Student: A helix glutamate sits amid the site where this antibody Fv meets its target, an Ohr family peroxiredoxin from Enterococcus faecium.

Target: IDRPGIHSEGTNPEQLFAAGYASCFNGAVQHMLEENNIESDSEVKARVSLFQLEDGGYRIGVVLEVSLPGLEKDQAEKIAEEAHAFCPYSKATRGNIDVEVTIVE

Starting design: VH: EVQLVESGGGLVQPGKSLKLSCEASGFTFSDDSMHWVRQAPGRGLESVAYISKDGSTIKYADAVKGRFTVSRDNAKNLLFLQMNILKSEDTAMYYCARQKQSKMYWGQGTMVTVSS VL: DIQMTQSPSSLPASLGDRVTINCQASQDIKELLNWYQQKPGKAPKLLIYYADSLADGVPSRFSGSGSGRDSSFTISSLESEDIGSYYCQQLYDTPTTFGPGTKLEIK

Modelled complex:
């Protein structure tokens, strides 16, 4: 989907939100790994999209891309789901904006 | 608008087979794991089968192992449940359910009645 | 498989009452628990996910709480349309499993 208007040319508010969310989520991932007695490196990237609504307003959507190289795919997805339940940014956004969590290699 | 439409239910004799289908629309079917959940008349909800988004992980309830097979066709947005060697205790409403993270979305169900 | 229990199994209540339904898992399921309302002849309707988050379009009189093994579901002020059966569900492990249900009746 094309996003006219503000986009990747250095919009600071969306980038700051993405950085904060990714950092918080990575902390949640490490917390869940520890609770499950699993050791793995982790990396989280957040991509924030800006959408114009039919009424002219704007909303954001978020994709969290989680890398857990020490885990099989289904283990990684389980850890990411636990982190999504735990993470303060996830709790703050739940019910209001779309947040997708995906495992990347 | 997310839609899940089950079909293929009906009246069938014990020992026979039936194949249920679920047609999905309004979302990217291949991104989400899918479930079959059943409910016998007047009873609670019982998980029947689980299939991961790419089909690589499949789980069954003990009561149906070896008799039921779940599969999916991600190109056609279809989920299937092949039910073999049907028993009277398999009589239930069968629901197709989509799992996106912790959210579950349900179809309206298709009724399977196993009776002489 | 994770065993889920619910209490009470049947709950007669008056309009306007605050009602609470409890759910217990056989092991730690973190916050990965849903609550459903089911009307006769209808599919389950998701009310609460992640233990305490309201699903879209669900009135604020419904709420959930809990983590670990113990969770609860509350209707702050019972309305006539709230009659039905209520189920908890764990999504921590596959296969997902459900509580046996609580039948809520207006007396």

What surrounds that glutamate?

Tutor: Every structure and binding verdict here comes from computation, not experiment. Numbering is sequential along each chain; binder residues carry VH or VL, and all others are the target's. The glutamate, Glu81, touches VL Tyr50, VL Leu32 and the backbone of VH Ser102. Around it, Lys73, Glu77, Lys78 and Lys91 form salt bridges with the binder.

Student: Do VL p.Glu31Asp and VL p.Ser53Gly leave binding unchanged?

Tutor: Yes, predicted binding is about the same, so the start remains the incumbent. The shorter VL Asp31 rests on Ala85, while VL Asp52 takes over the Lys91 salt bridge, perhaps compensating. VL Gly53 only grazes Arg94, where the serine packed.

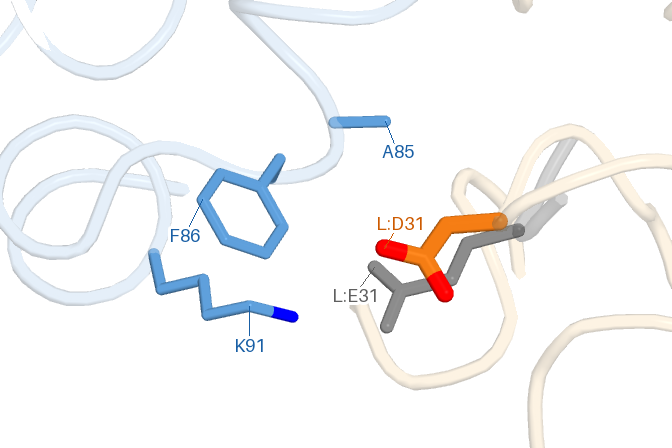
VL p.Glu31Asp, with the old side chain gray, the new one orange, and target Ala85, Phe86 and Lys91 blue. In every panel, a dashed line is a polar contact in that particular model; the text goes by what most predictions agree on, which may be fewer bonds.

Student: How does the variant with VL p.Tyr50Arg and VL p.Tyr92Leu fare against the incumbent?

Tutor: Far worse, by prediction. VL Tyr50 hydrogen-bonded to Glu81 and lay against His84, Ala85 and Arg94, while VL Tyr92 covered Lys78 and Glu82. The variant cannot be placed reliably, so its contacts are unknown.

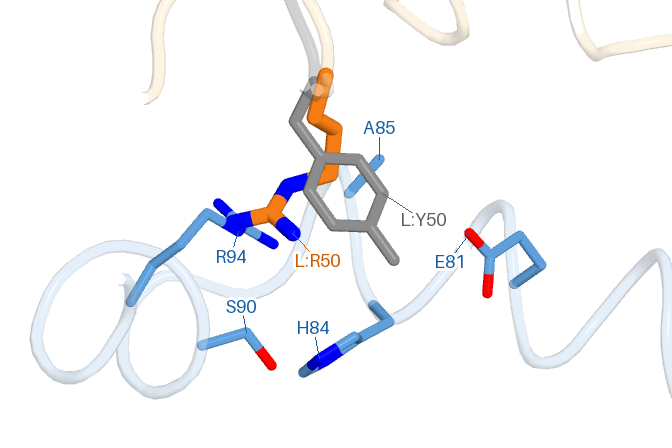
VL p.Tyr50Arg, overlaid on the earlier pose, with target Glu81, His84 and Arg94.

Student: Do VL p.Tyr50Asn and VL p.Ser53Tyr weaken or strengthen the association?

Tutor: They greatly weaken it in the model, again leaving no trustworthy pose. Both original residues leaned on Arg94. Losing the VL Tyr50 ring is a plausible cause, though the edits are not separated.

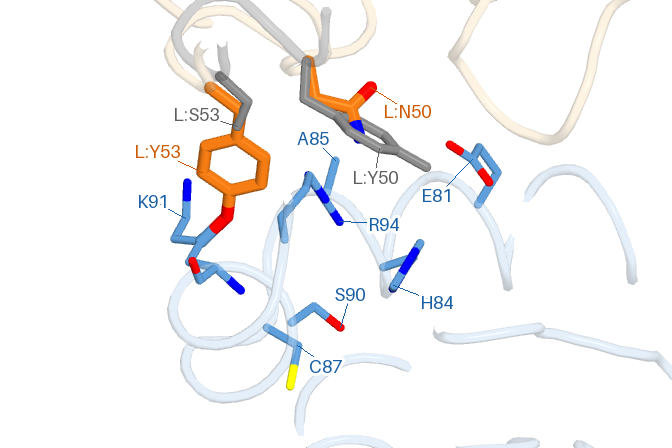
VL p.Tyr50Asn and VL p.Ser53Tyr, with target Glu81, His84, Ala85 and Arg94.

Student: After VH p.Ser52Gln and VL p.Tyr92Arg, does the Fv bind more or less avidly?

Tutor: More avidly, the prediction says, and this becomes the incumbent. VH Gln52 hydrogen-bonds to Asp74 and Glu77, where serine had no steady contact. VL Arg92 trades the backbone hydrogen bond to Lys78 for an Asn36 hydrogen bond and a Glu82 salt bridge, and VL Lys30 now pairs with Glu35. Longer polar side chains seem to suit these acids, despite the arginine's closeness to positive Lys78.

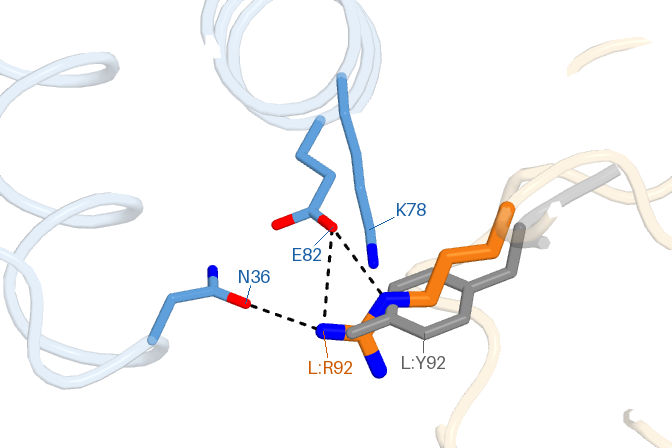
VL p.Tyr92Arg, with target Asn36, Lys78 and Glu82.

Student: Where do VL p.Lys30Leu and VL p.Tyr50Gln belong: stronger binder, weaker binder or no change?

Tutor: Much weaker binder, as computed. VL Leu30 still touches Glu82 but cannot pair with Glu35. VL Gln50 hydrogen-bonds to Glu81 and Arg94 yet leaves His84 and Ala85, suggesting that polar contacts cannot replace the ring. Hydrogen bonds elsewhere to Asp74, His84 and Asn36 also disappear.

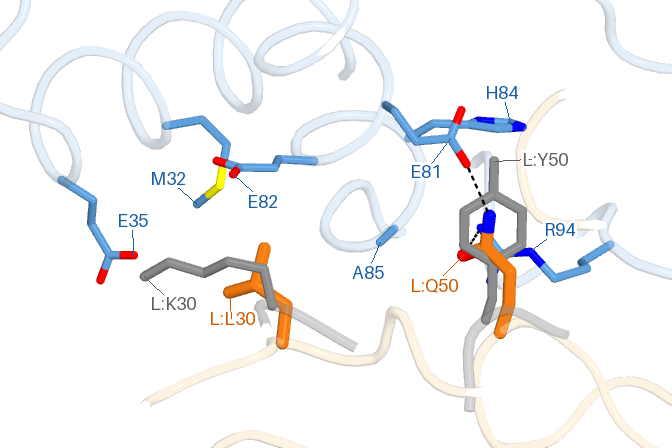
VL p.Tyr50Gln and VL p.Lys30Leu, with target Glu35, Glu81, Glu82 and Arg94.

Student: Is binding unchanged by VL p.Tyr49Asp and VL p.Ser53Glu?

Tutor: No, modelled binding goes down. Framework VL Tyr49 lay against Arg94, and the aspartate loses that contact. VL Glu53 touches Arg94 as serine did, but neither new acid forms a salt bridge. VH Lys100 gains one with Glu100, while VH Gln52 and VH Thr57 lose their hydrogen bonds to Asp74.

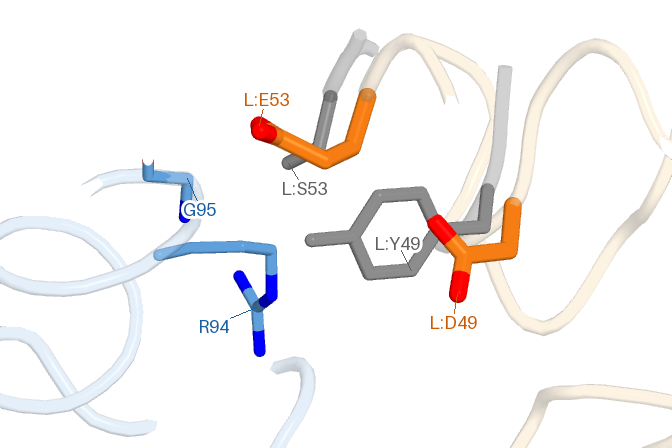
VL p.Ser53Glu and VL p.Tyr49Asp, with target Arg94 and Gly95.

Student: How do VH p.Lys53Tyr and VL p.Arg92Asn fare?

Tutor: Worse, in the prediction. VH Tyr53 replaces a salt bridge to Glu77 with a hydrogen bond and packing. VL Asn92 hydrogen-bonds to Lys78 but gives up Glu82 and Asn36, and salt bridges to Glu35 and Lys78 vanish too. Removing positive charges opposite acids probably hurts.

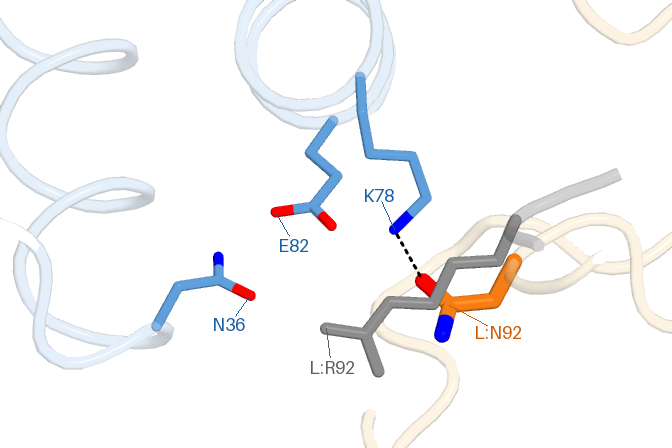
VL p.Arg92Asn, with target Asn36, Lys78 and Glu82.

Student: Does VH p.Lys53Tyr with VH p.Gln101Leu weaken or strengthen the association?

Tutor: It sharply weakens the predicted association, and no dependable pose emerges. VH Gln101 hydrogen-bonded to His84 and the Val101 backbone, which a leucine side chain cannot do. That may add to any cost of losing the Glu77 salt bridge.

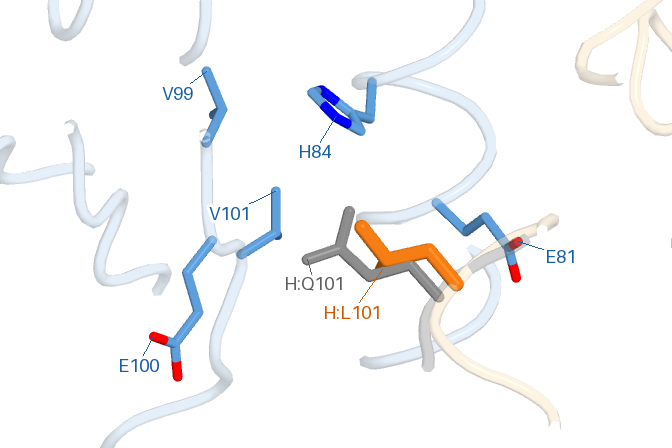
VH p.Gln101Leu, with target Glu81, His84 and Val101.

Student: After VL p.Lys30Asn and VL p.Glu31Ala, is binding more or less avid?

Tutor: Less avid, as modelled. The salt bridges to Glu35 and Lys91 go: VL Asn30 hydrogen-bonds to the Glu82 backbone instead, and VL Ala31 finds no lasting partner. VL Arg92 also lets go of Asn36. Either edit could be responsible.

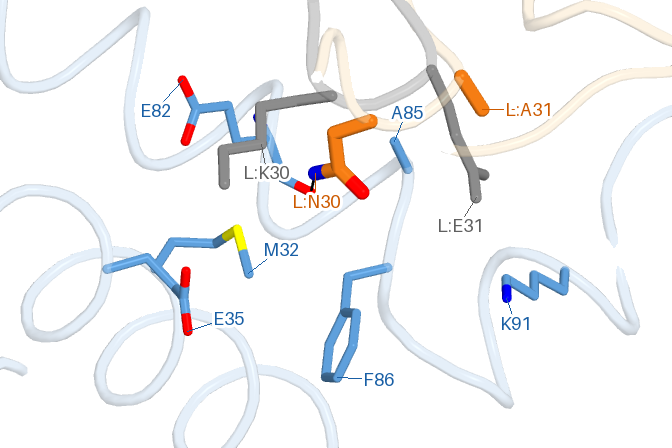
VL p.Lys30Asn and VL p.Glu31Ala, with target Glu35, Glu82 and Lys91.

Student: Sort VH p.Thr57Ser with VL p.Glu31Gly: stronger, weaker or no change?

Tutor: Stronger, by prediction, and both edits enter the incumbent. VH Ser57 keeps the Asp74 hydrogen bond, VL Gly31 drops the Lys91 salt bridge, and VH Ser102 gains a hydrogen bond to Glu81. The Lys91 pairing looks dispensable, but the contacts do not clearly explain the gain.

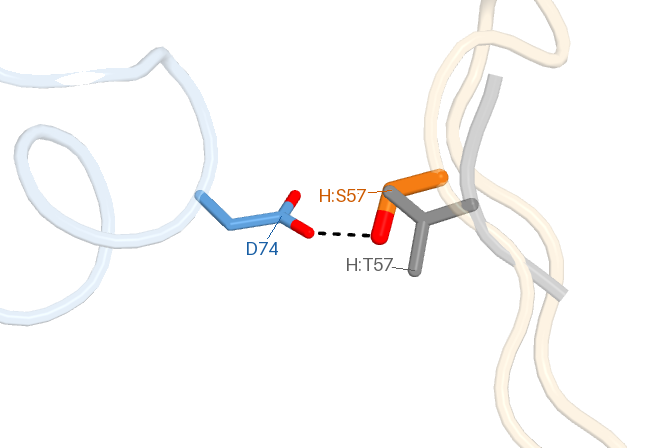
VH p.Thr57Ser, with target Asp74.

Student: Do VL p.Lys30His and VL p.Tyr50Met leave binding unchanged?

Tutor: No, computed binding falls. VL His30 hydrogen-bonds to Glu82 but lacks the Glu35 salt bridge. VL Met50 preserves the tyrosine's packing without its hydrogen bond to Glu81, so packing alone may be insufficient there.

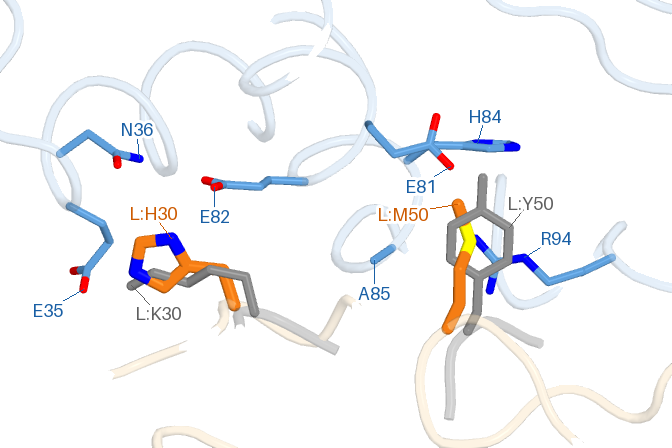
VL p.Tyr50Met and VL p.Lys30His, with target Glu35, Glu81, Glu82 and Arg94.

Student: How does the variant with VH p.Asp32Ser and VH p.Gln101Tyr compare?

Tutor: It is predicted to fare far worse. VH position 32 has no steady contact either way. VH Tyr101 holds on to Val101 but loses the glutamine's hydrogen bond to the Val99 backbone and its packing against Glu81 and Glu100. The ring probably fits poorly beside this strand.

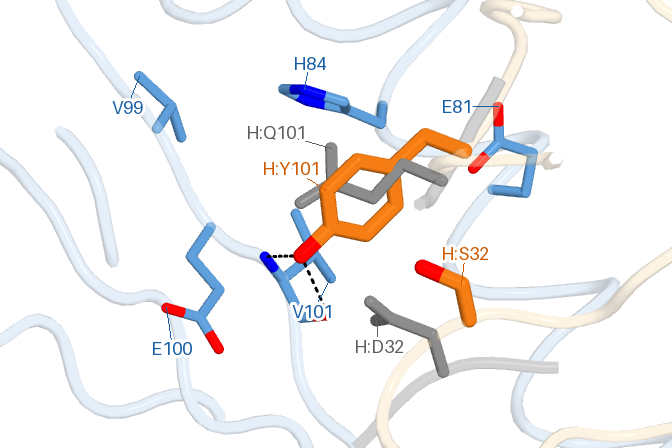
VH p.Gln101Tyr and VH p.Asp32Ser, with target Glu81, Val99, Glu100 and Val101.

Student: Do VL p.Tyr49Asp and VL p.Asp93Gly weaken or strengthen the association?

Tutor: They strengthen it in the model, giving a new incumbent. VL Asp49 loses the Arg94 packing and VL Gly93 the Lys78 salt bridge, while VH Gln101 replaces VH Ser102 in hydrogen-bonding to Glu81. These contacts hardly explain the gain. VL p.Tyr49Asp also appeared in a losing variant, so it cannot simply take the credit.

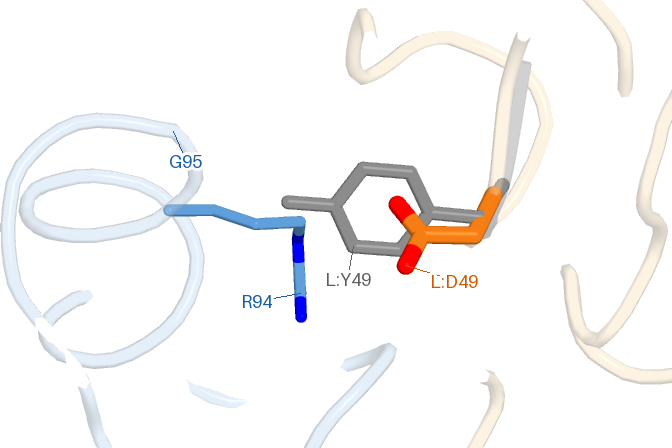
VL p.Tyr49Asp, with target Arg94 and Gly95.

Student: After VH p.Asp54Glu and VL p.Leu32Met, does the Fv bind more or less avidly?

Tutor: Far less avidly, by prediction. VH Glu54 still pairs with Lys73, and VL Met32 still lies against Glu81 and Glu82. However, VH Gln52 loses its hydrogen bonds to Asp74 and Glu77, so the longer side chains may shift the fit.

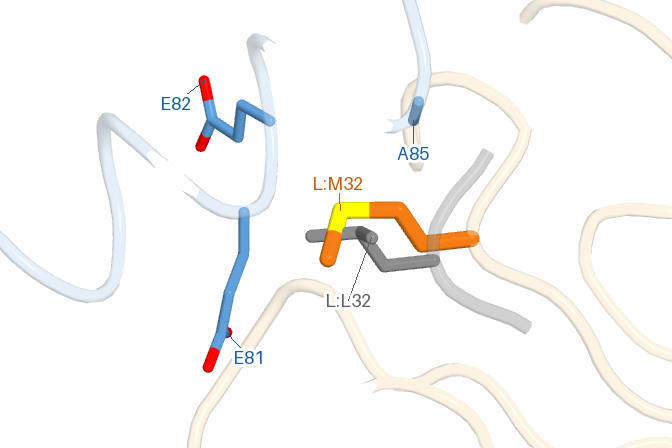
VL p.Leu32Met, with target Glu81, Glu82 and Ala85.

Student: Which bin takes VL p.Leu32Phe with VL p.Arg92Gly: stronger, weaker or no change?

Tutor: Much weaker, as computed, with no reliable pose. Glycine cannot reproduce the arginine's bonds to Asn36 and Glu82, and phenylalanine might crowd Glu81 and Glu82, where leucine sat.

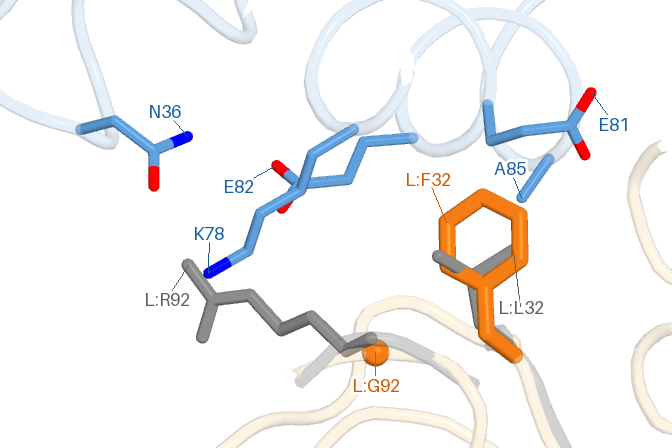
VL p.Leu32Phe and VL p.Arg92Gly, overlaid on the earlier pose, with target Asn36, Glu81 and Glu82.

Student: Which design is best overall?

Tutor: The one carrying VH p.Ser52Gln, VH p.Thr57Ser, VL p.Glu31Gly, VL p.Tyr49Asp, VL p.Tyr92Arg and VL p.Asp93Gly. Its predicted binding is far better than the start's, with moderate confidence in the interface.

Final design: VH: EVQLVESGGGLVQPGKSLKLSCEASGFTFSDDSMHWVRQAPGRGLESVAYIQKDGSSIKYADAVKGRFTVSRDNAKNLLFLQMNILKSEDTAMYYCARQKQSKMYWGQGTMVTVSS VL: DIQMTQSPSSLPASLGDRVTINCQASQDIKGLLNWYQQKPGKAPKLLIDYADSLADGVPSRFSGSGSGRDSSFTISSLESEDIGSYYCQQLRGTPTTFGPGTKLEIK

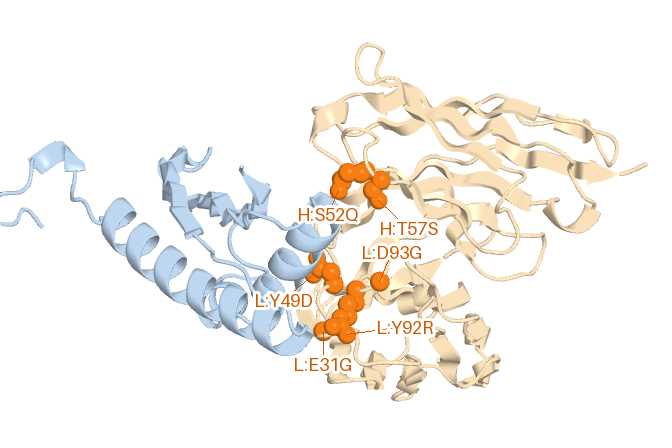
The final complex, target pale blue and binder pale orange, with side chains that differ from the start as orange spheres.

Student: What does this target want from a binder?

Tutor: The predictions favor positive side chains facing its acids: VL Lys30 at Glu35, VL Arg92 at Glu82 and VH Lys100 at Glu100. They favor hydrogen-bond donors around Asp74 and Glu77, notably VH Gln52 and VH Ser57, with the short acid VH Asp54 at Lys73. Around Glu81, they prefer VL Tyr50 for both packing and hydrogen bonding, compact VL Leu32, and VH Gln101, which also reaches the strand backbone.

They disfavor replacing VL Tyr50 or VH Gln101, removing the charge of VL Lys30, VL Arg92 or VH Lys53, and enlarging VL Leu32 or VH Asp54. Salt bridges to Lys78 and Lys91 appear optional. Because the edits come in pairs, each single-position preference remains an inference.